# Minibinder mutations against Ligilactobacillus equi dUTPase

Target, dUTPase from Ligilactobacillus equi: MNNVDVSQILVRARRQEKKNYLVQRDFSDKEILGQAYINWQVAQADLIKAVKVAPDQLLAAYGEFLLAFARIANQRQWAYKLLLDETTIANFKNKWQAPSQSSVFLIMNQLVNKSFFSNDMEAFTHAWHIIIKFGLVELQISETELDAWIKEG

Starting minibinder: SSLTEEQYQRYKALLKAARNKLKEVLDEAADDLSDKAKDQINIIIIFLQALDNFMRAYIEANNGGRGGGRPFPFADLADLFADFADLFDDEDDN

Predicted structure:
Amino acid sequence: MNNVDVSQILVRARRQEKKNYLVQRDFSDKEILGQAYINWQVAQADLIKAVKVAPDQLLAAYGEFLLAFARIANQRQWAYKLLLDETTIANFKNKWQAPSQSSVFLIMNQLVNKSFFSNDMEAFTHAWHIIIKFGLVELQISETELDAWIKEG
Amino acid sequence: SSLTEEQYQRYKALLKAARNKLKEVLDEAADDLSDKAKDQINIIIIFLQALDNFMRAYIEANNGGRGGGRPFPFADLADLFADFADLFDDEDDN
């Protein structure tokens, strides 16, 4: 059984981008991409707030965080790198060790910023793996509830 | 009517091979492809993964049930195809 259905995450992110596409004809492609990266940082801040003071909002904040990352992936044509198999997810659960939550968030930022400034797809993919590990192991996000949240009817 | 485990394993292997070939194209030839072409290849890879997930869910539900196989859910499959066809048509806006 797939623990995280990334294909649905990527589809939903693409549909959100289509619906949320404002009139931005005057912005360069680079600026539009930069906005997607900034929107991911906003989603990260919302997740940090949920972790600290709003556990009842944690699933939604994490789901929105994943969707913001997937929107970047779709814009960069890197979406195929986000697909995970069951073996990869199992290895994530067996190897998670982090010194602090703040360190994990800062490492995510370092890798995602490197992906933007250096066009570094492997740094982007590495950040995705850390994001998934963090949610499943540290935050103990229910995979079943996440899947249902992504499908939200 | 129903999809057997042996048929599923064959389809799974074919879907994985197709995904891997398309991933290889993106890994090796990205500089030779337009952004539009890379986007369309990504959508195809995601679709093939969604098909794999759909078939796995059917097989798992069928194996968990007592007394035999359920009919294959062709209507749900058609919905999946329609969802992904929509993604290919979204670039026609101005």
């Amino acid at each position: 059984m797939n623990n995280v259905d990334v294909s649905q995450i990527l589809v939903r992110a693409r549909r959100q981008e289509k619906k949320n596409y404002l009139v931005q004809r005057d912005f360069s492609d680079k600026e539009i991409l930069g906005q997607a990266y900034i929107n991911w940082q906003v989603a990260q801040a919302d997740l940090i707030k949920a972790v600290k003071v709003a556990p009842d909002q944690l699933l939604a904040a994490y789901g929105e965080f994943l969707l913001a990352f997937a929107r970047i992936a779709n814009q960069r044509q890197w979406a195929y790198k986000l697909l995970l198999d069951e073996t990869t997810i199992a290895n994530f659960k067996n190897k998670w060790q982090a010194p602090s939550q703040s360190s994990v968030f800062l490492i995510m930022n370092q890798l995602v910023n490197k992906s933007f400034f250096s066009n570094d797809m492997e740094a982007f993919t590495h950040a995705w793996h850390i994001i998934i590990k963090f949610g499943l192991v540290e935050l103990q996000i229910s995979e079943t509830e996440l899947d249902a949240w992504i499908k939200e009817g | 009517s129903s999809l057997t485990e042996e048929q599923y394993q064959r389809y799974k292997a074919l879907l994985k091979a197709a995904r891997n070939k398309l991933k290889e194209v993106l890994d090796e030839a990205a500089d030779d492809l337009s952004d539009k072409a890379k986007d369309q290849i990504n959508i195809i890879i995601i679709f093939l993964q969604a098909l794999d997930n759909f078939m796995r869910a059917y097989i798992e539900a069928n194996n968990g049930g007592r007394g035999g196989g359920r009919p294959f859910p062709f209507a749900d499959l058609a919905d999946l195809f329609a969802d992904f066809a929509d993604l290919f048509d979204d670039e026609d806006d101005n």

All structures and outcomes here are computed predictions, and none has been checked by experiment.

## K23A+A57K+D83E+F88L

In the starting binder, K23 rests on target Y80, D83 bonds to target R15, and A57 and F88 have no lasting target contact. Note: this candidate is expected to strengthen the complex, and it becomes the parent.

Binder K57 gains a salt bridge to target D5, while A23 still meets Y80, E83 still pairs with R15, and L88 stays off the interface. The added charge pair is a plausible cause, though the four mutations are not separated.

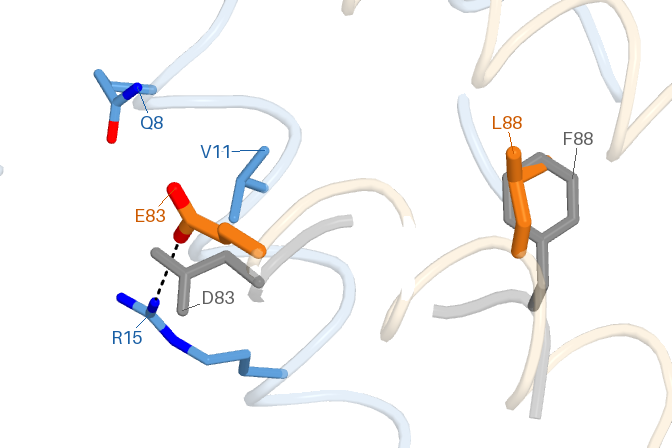
D83E and F88L near target Q8, V11 and R15, with old side chains gray, new ones orange and target residues blue. Here and below, any dashes link polar atoms that lie close in one sampled model; a bond that most other predictions lack is treated as absent in the text.

## F47A+K57R

Binder F47 lies off the interface, and K57 pairs with target D5. The predicted outcome is no real change in binding, so the parent stays.

R57 forms the same bridge, and A47 makes no contact. Either positive side chain appears to suit the target's aspartate.

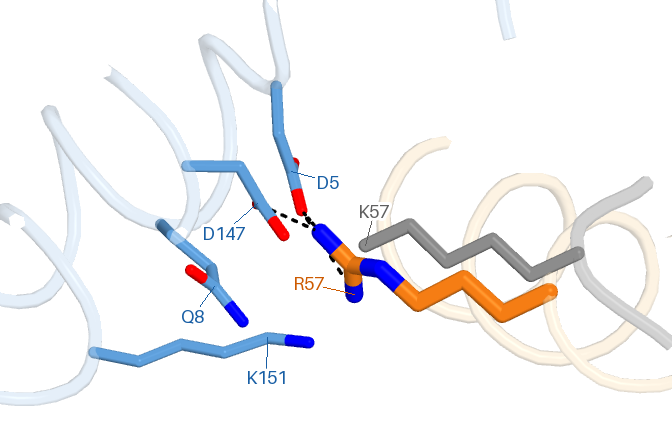
K57R with target D5, Q8, D147 and K151.

## D27W+D35H+A50H+N53H

Binder D27 and N53 hydrogen-bond to target Y80 and D5, while D35 and A50 graze target Q77 and S7. Predicted affinity after these mutations: sharply reduced. The parent is kept.

W27 leaves Y80 for target M121, H53 touches D5 without a hydrogen bond, and binder E83 loses its bridge to target R15. H35 and H50 bond to Q77 and S7, which apparently cannot make up for the lost polar contacts.

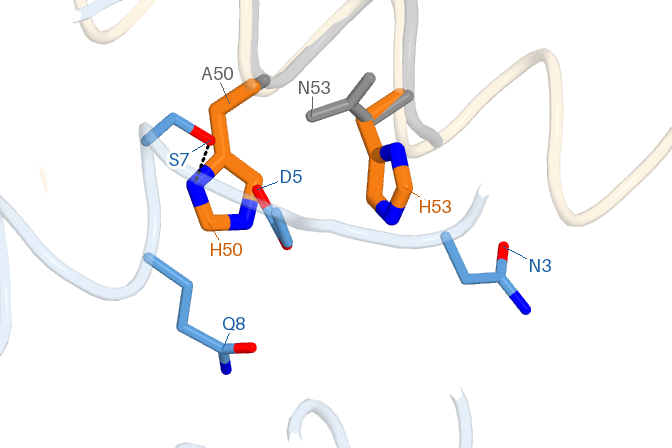
N53H and A50H with target N3, D5, S7 and Q8.

## A50F+K57L+D90S+E91Y

Binder A50 brushes target S7, and K57, D90 and E91 form salt bridges with target D5, K18 and R14, respectively. For binding, this combination is computed to be strongly unfavorable, and it is dropped.

All three bridges disappear, although S90 still touches K18 and Y91 hydrogen-bonds to R14. F50 spreads over target S7, Q8 and V11, but the extra packing probably counts for less than the missing charge pairs.

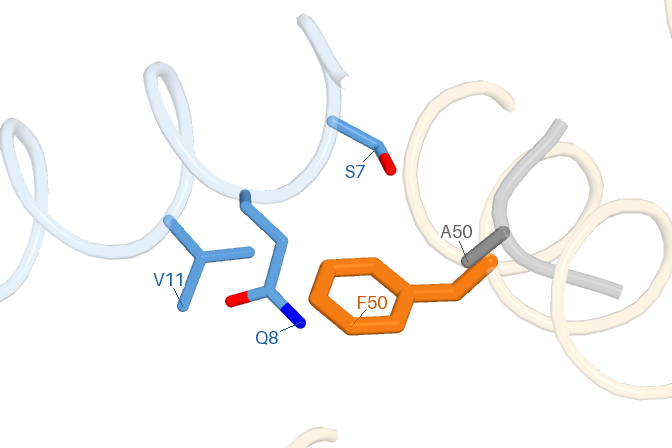
A50F with target S7, Q8 and V11.

## L26I+D39N+R56N+D90N

Binder L26 lies against target Y80, D39 and D90 pair with target R14 and K18, and R56 skims target N2, N3 and E86. In this variant, the modelled interaction is weakened, so the parent stands.

I26 keeps the Y80 contact, but N56 loses touch with the target. N39 and N90 merely rest on target Q77 and K18. These amides resemble aspartate in shape but lack its charge, so the two broken salt bridges are a likely cost.

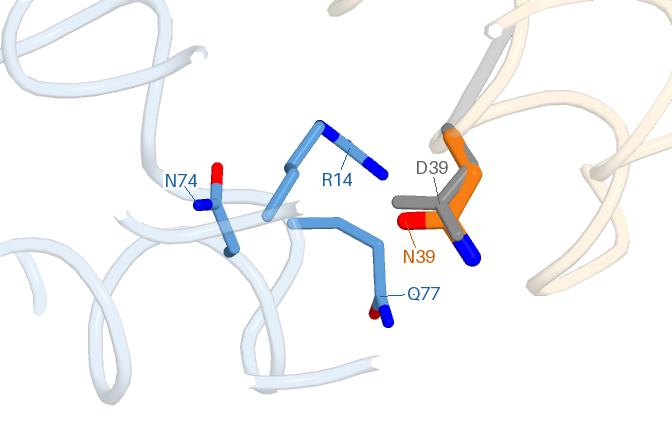
D39N with target R14, N74 and Q77.

## N42Q+I43E+E60H+L87V

Binder N42 hydrogen-bonds to the target backbone at Q77, A79 and Y80. I43 and L87 lean on target R14 and V11, and E60 grazes target N2. Incorporating these mutations is predicted to reduce affinity greatly, and none is kept.

Q42 loses the Q77 backbone bond, the shorter V87 leaves V11, and H60 scarcely reaches the target. E43 gains a bridge to R14, so the decline may reflect lost nonpolar packing that a new charge pair cannot replace.

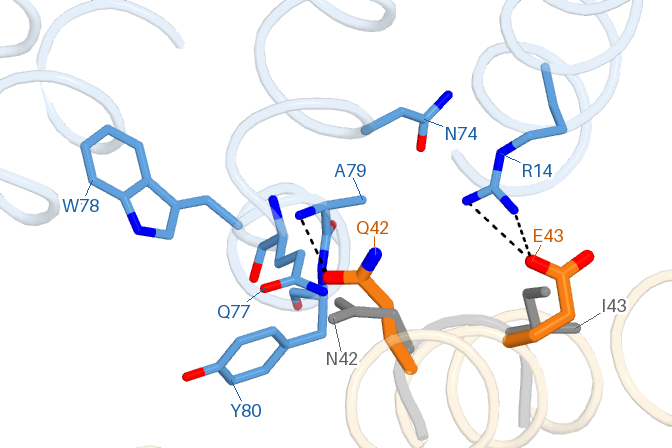
N42Q and I43E with target R14, N74 and Q77 through Y80.

## D35Q+N42W+I43W+K57W

Binder D35 brushes target Q77, N42 bonds to the target backbone around A79, I43 rests on target R14, and K57 pairs with target D5. Note: this candidate is expected to weaken the complex severely, and the parent remains.

No reliable binding arrangement emerges, so new contacts cannot be assigned. Adjacent tryptophans may be too bulky for the middle of the interface, and W57 cannot form a salt bridge.

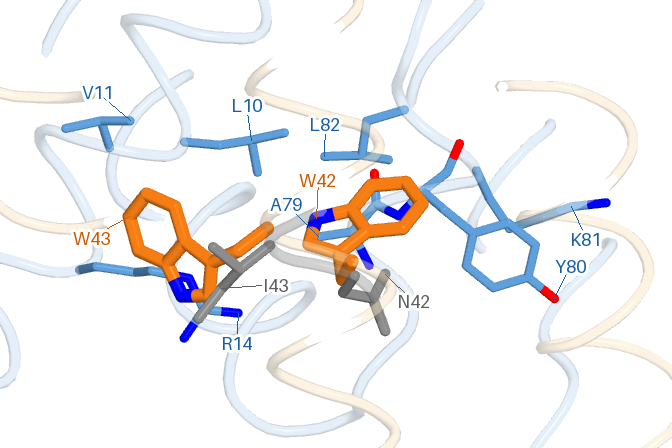
N42W and I43W, laid onto the parent's pose, with target L10, V11, R14 and A79 through L82.

## D32K+N42I

Binder D32 has no lasting target contact, while N42 touches target Q77 and Y80 and makes three backbone hydrogen bonds there. The predicted outcome is a gain in binding, and this candidate becomes the parent.

I42 gives up those bonds but still packs against Q77 and Y80. Binder D27 gains a bridge to target K81, and D35 a backbone bond to Q77. Isoleucine may fit well here while costing less to strip of water than asparagine. K32 makes no contact, but an indirect contribution cannot be excluded.

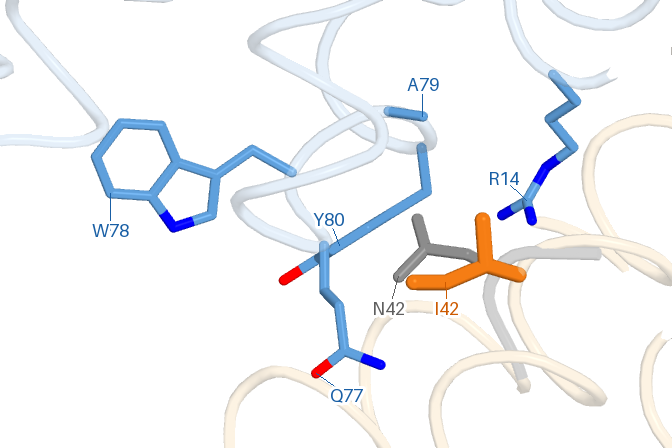
N42I with target R14 and Q77 through Y80.

## R19M+G64S

Neither binder R19 nor G64 consistently touches the target. Predicted affinity after R19M+G64S: essentially unchanged. The parent is kept.

M19 only grazes target L83 and S64 stays clear, suggesting that both positions are peripheral.

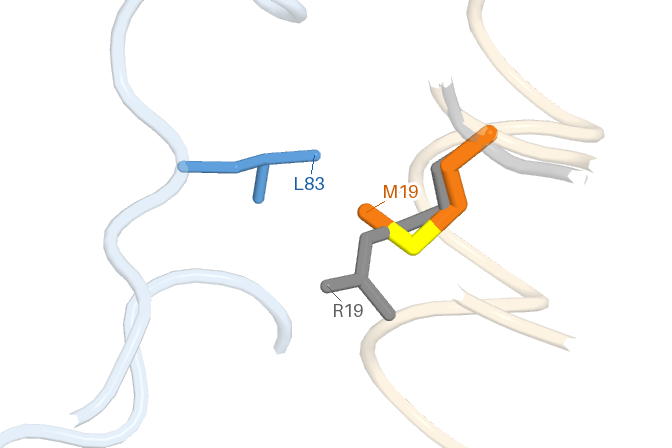
R19M with target L83.

## K12R+K38R+I42E+I46N

Binder K12 pairs with target E86, K38 and I42 lie against target Q77, I42 also meets target Y80, and I46 covers target S7 and L10. These mutations are computed to be highly unfavorable for binding and are discarded.

R12 keeps its bridge, and R38, E42 and N46 all add hydrogen bonds. E42 also pairs with target R14, which binder D39 loses as a partner. Burying polar groups in place of two isoleucines probably costs more than the new bonds return.

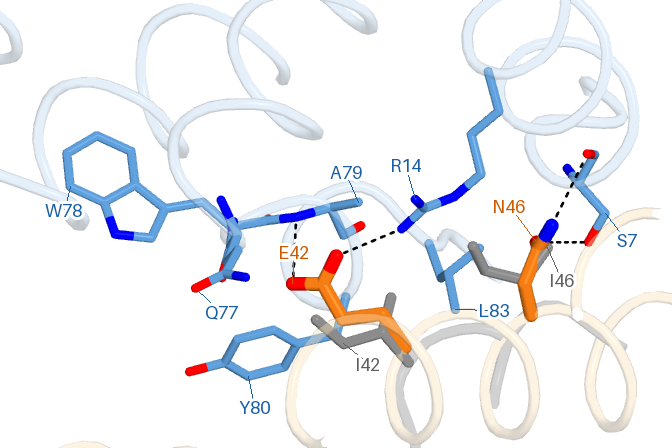
I42E and I46N with target S7, R14, Q77 through Y80, and L83.

## L26G+L80D

Binder L26 sits against target Y80, and binder L80 is off the interface. In the L26G+L80D variant, the predicted interaction is greatly weakened, so the parent stays.

The model finds no dependable placement for the binder. Glycine removes the side chain that meets Y80 and tends to loosen helices, while D80 may disturb the binder's own fold. Either could be responsible.

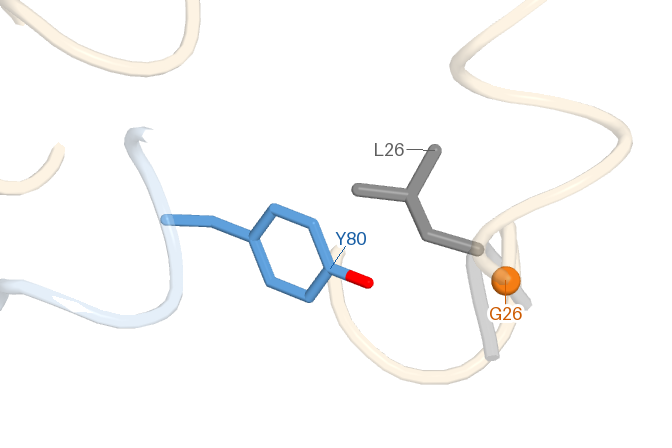
L26G, laid onto the parent's pose, with target Y80.

## L26M+E83K

In the current parent, binder L26 touches target Y80 and E83 touches target V11. Incorporating L26M+E83K is not expected to alter affinity appreciably, and it is not carried forward.

Both contacts persist. Methionine seems an adequate nonpolar substitute, and the tolerated charge reversal suggests that position 83 here works mainly through its carbon chain.

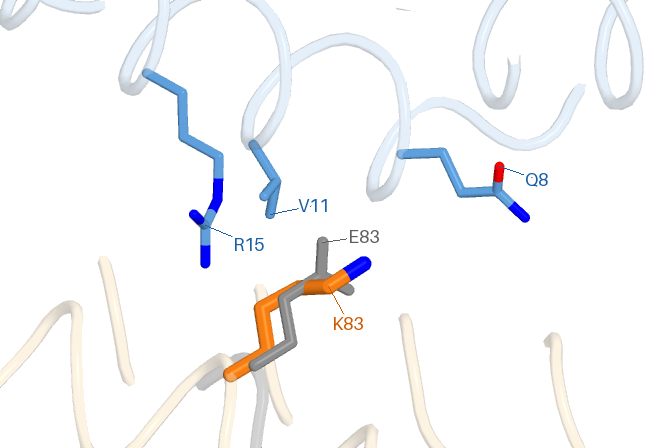
E83K with target Q8, V11 and R15.

## I42N+R56N

Binder I42 packs against target Q77 and Y80, while R56 touches target N3 and E86 and pairs with target E143. Note: I42N+R56N is expected to weaken the complex, and the parent stands.

N42 recovers its backbone bonds, but N56 contacts nothing and binder K12 loses its bridge to E86. The result fits a preference for isoleucine at 42, arginine at 56, or both.

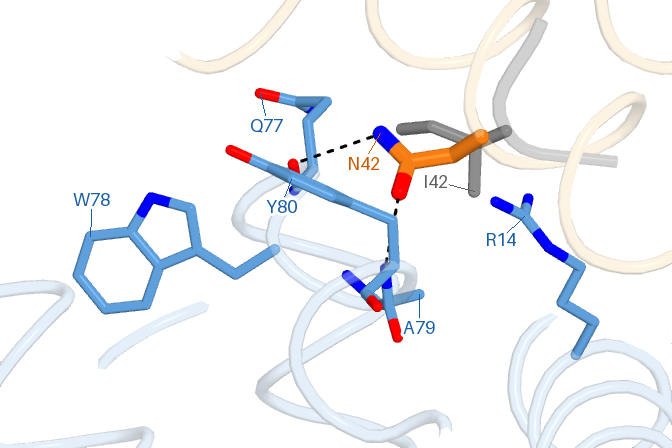
I42N with target R14 and Q77 through Y80.

## K16P+L26V+A50T+L87R

Binder K16 pairs with target D85, L26 and L87 rest on target Y80 and V11, and A50 skims target S7. The computed outcome is a large loss of binding, so the parent is kept.

V26 still meets Y80 and T50 bonds to S7, but P16 loses the bridge and may distort the first helix. R87 leaves V11 for target R14, trading a nonpolar contact for a potentially repulsive one.

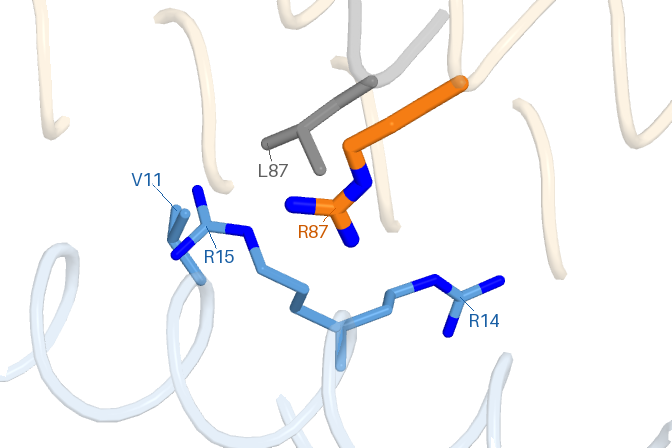
L87R with target V11, R14 and R15.

## N53K+K57Y

Binder N53 hydrogen-bonds to target D5 and S7, and K57 bridges to target D5 and D147. Predicted affinity after N53K+K57Y: much reduced. Neither mutation is kept.

K53 touches D5 without bonding, Y57 makes no lasting contact, and binder R56 loses target E86 and E143. Moving the lysine one helical turn fails to rebuild the network, suggesting that the charge's position matters.

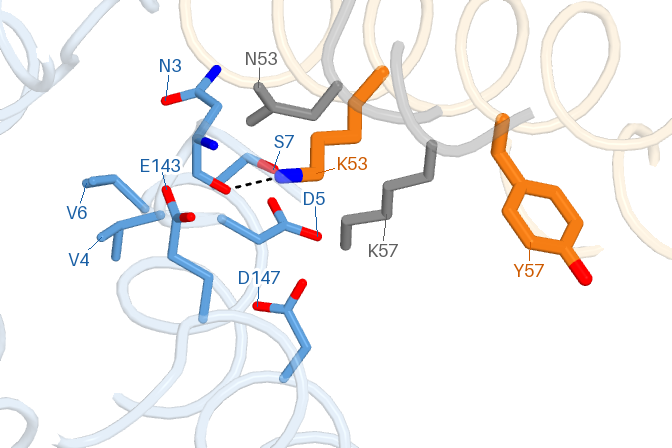
N53K and K57Y with target N3 through S7, E143 and D147.

## L26I+I45M

Binder L26 and I45 both lie against target Y80. L26I+I45M is predicted to have no real effect on binding, and the parent stays.

Both replacements keep that contact and M45 also reaches target L83, while binder D27 loses its bridge to target K81. The tyrosine seems to accept several similarly sized nonpolar neighbors.

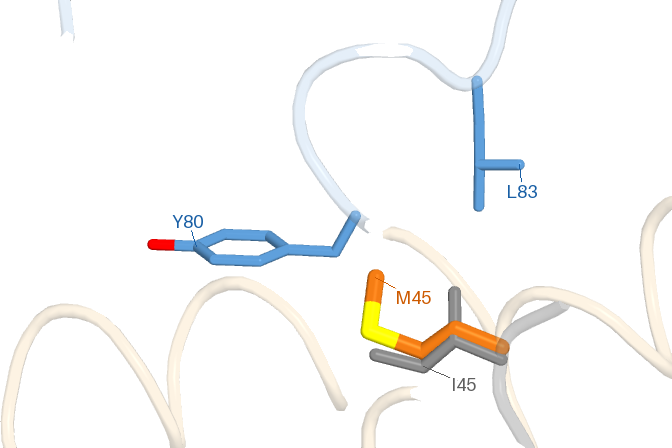
I45M with target Y80 and L83.

## Final design

The best design overall carries K23A+D32K+N42I+A57K+D83E+F88L. It is predicted to bind better than the starting minibinder, with a confidently modelled interface.

Final sequence: SSLTEEQYQRYKALLKAARNKLAEVLDEAADKLSDKAKDQIIIIIIFLQALDNFMRKYIEANNGGRGGGRPFPFADLADLFAEFADLLDDEDDN

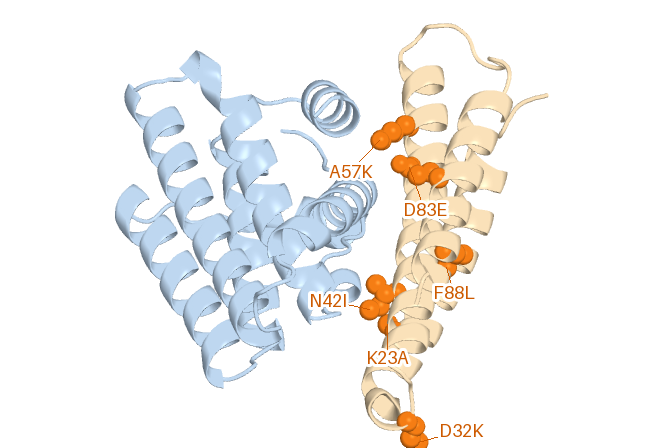
The final complex, with the target pale blue, the binder pale orange and side chains that differ from the start as orange spheres.

## What the target wants from a binder

The predictions favor a nonpolar center ringed by matched charges, although combined mutations leave individual contributions uncertain. Binder positions 26, 42 and 45 pack around target Y80, with leucine, isoleucine or methionine at 26, isoleucine at 42, and isoleucine or methionine at 45. Binder I43, I46, F84 and L87 cover the target helix bearing S7, L10, V11 and R14.

Around this center, the models favor lysine or arginine at binder 57 and asparagine at 53, both facing target D5. Binder K12, K16 and R56 meet target E86, D85 and E143, while binder D27, D39 and D90 meet target K81, R14 and K18.

The predictions argue against removing these charges, placing acidic or very bulky residues at binder 42 or 43, making 46 polar, enlarging A50, shortening or charging L87, and putting proline or glycine at contact positions in the first helix. Extra hydrogen bonds alone do not signal better predicted binding.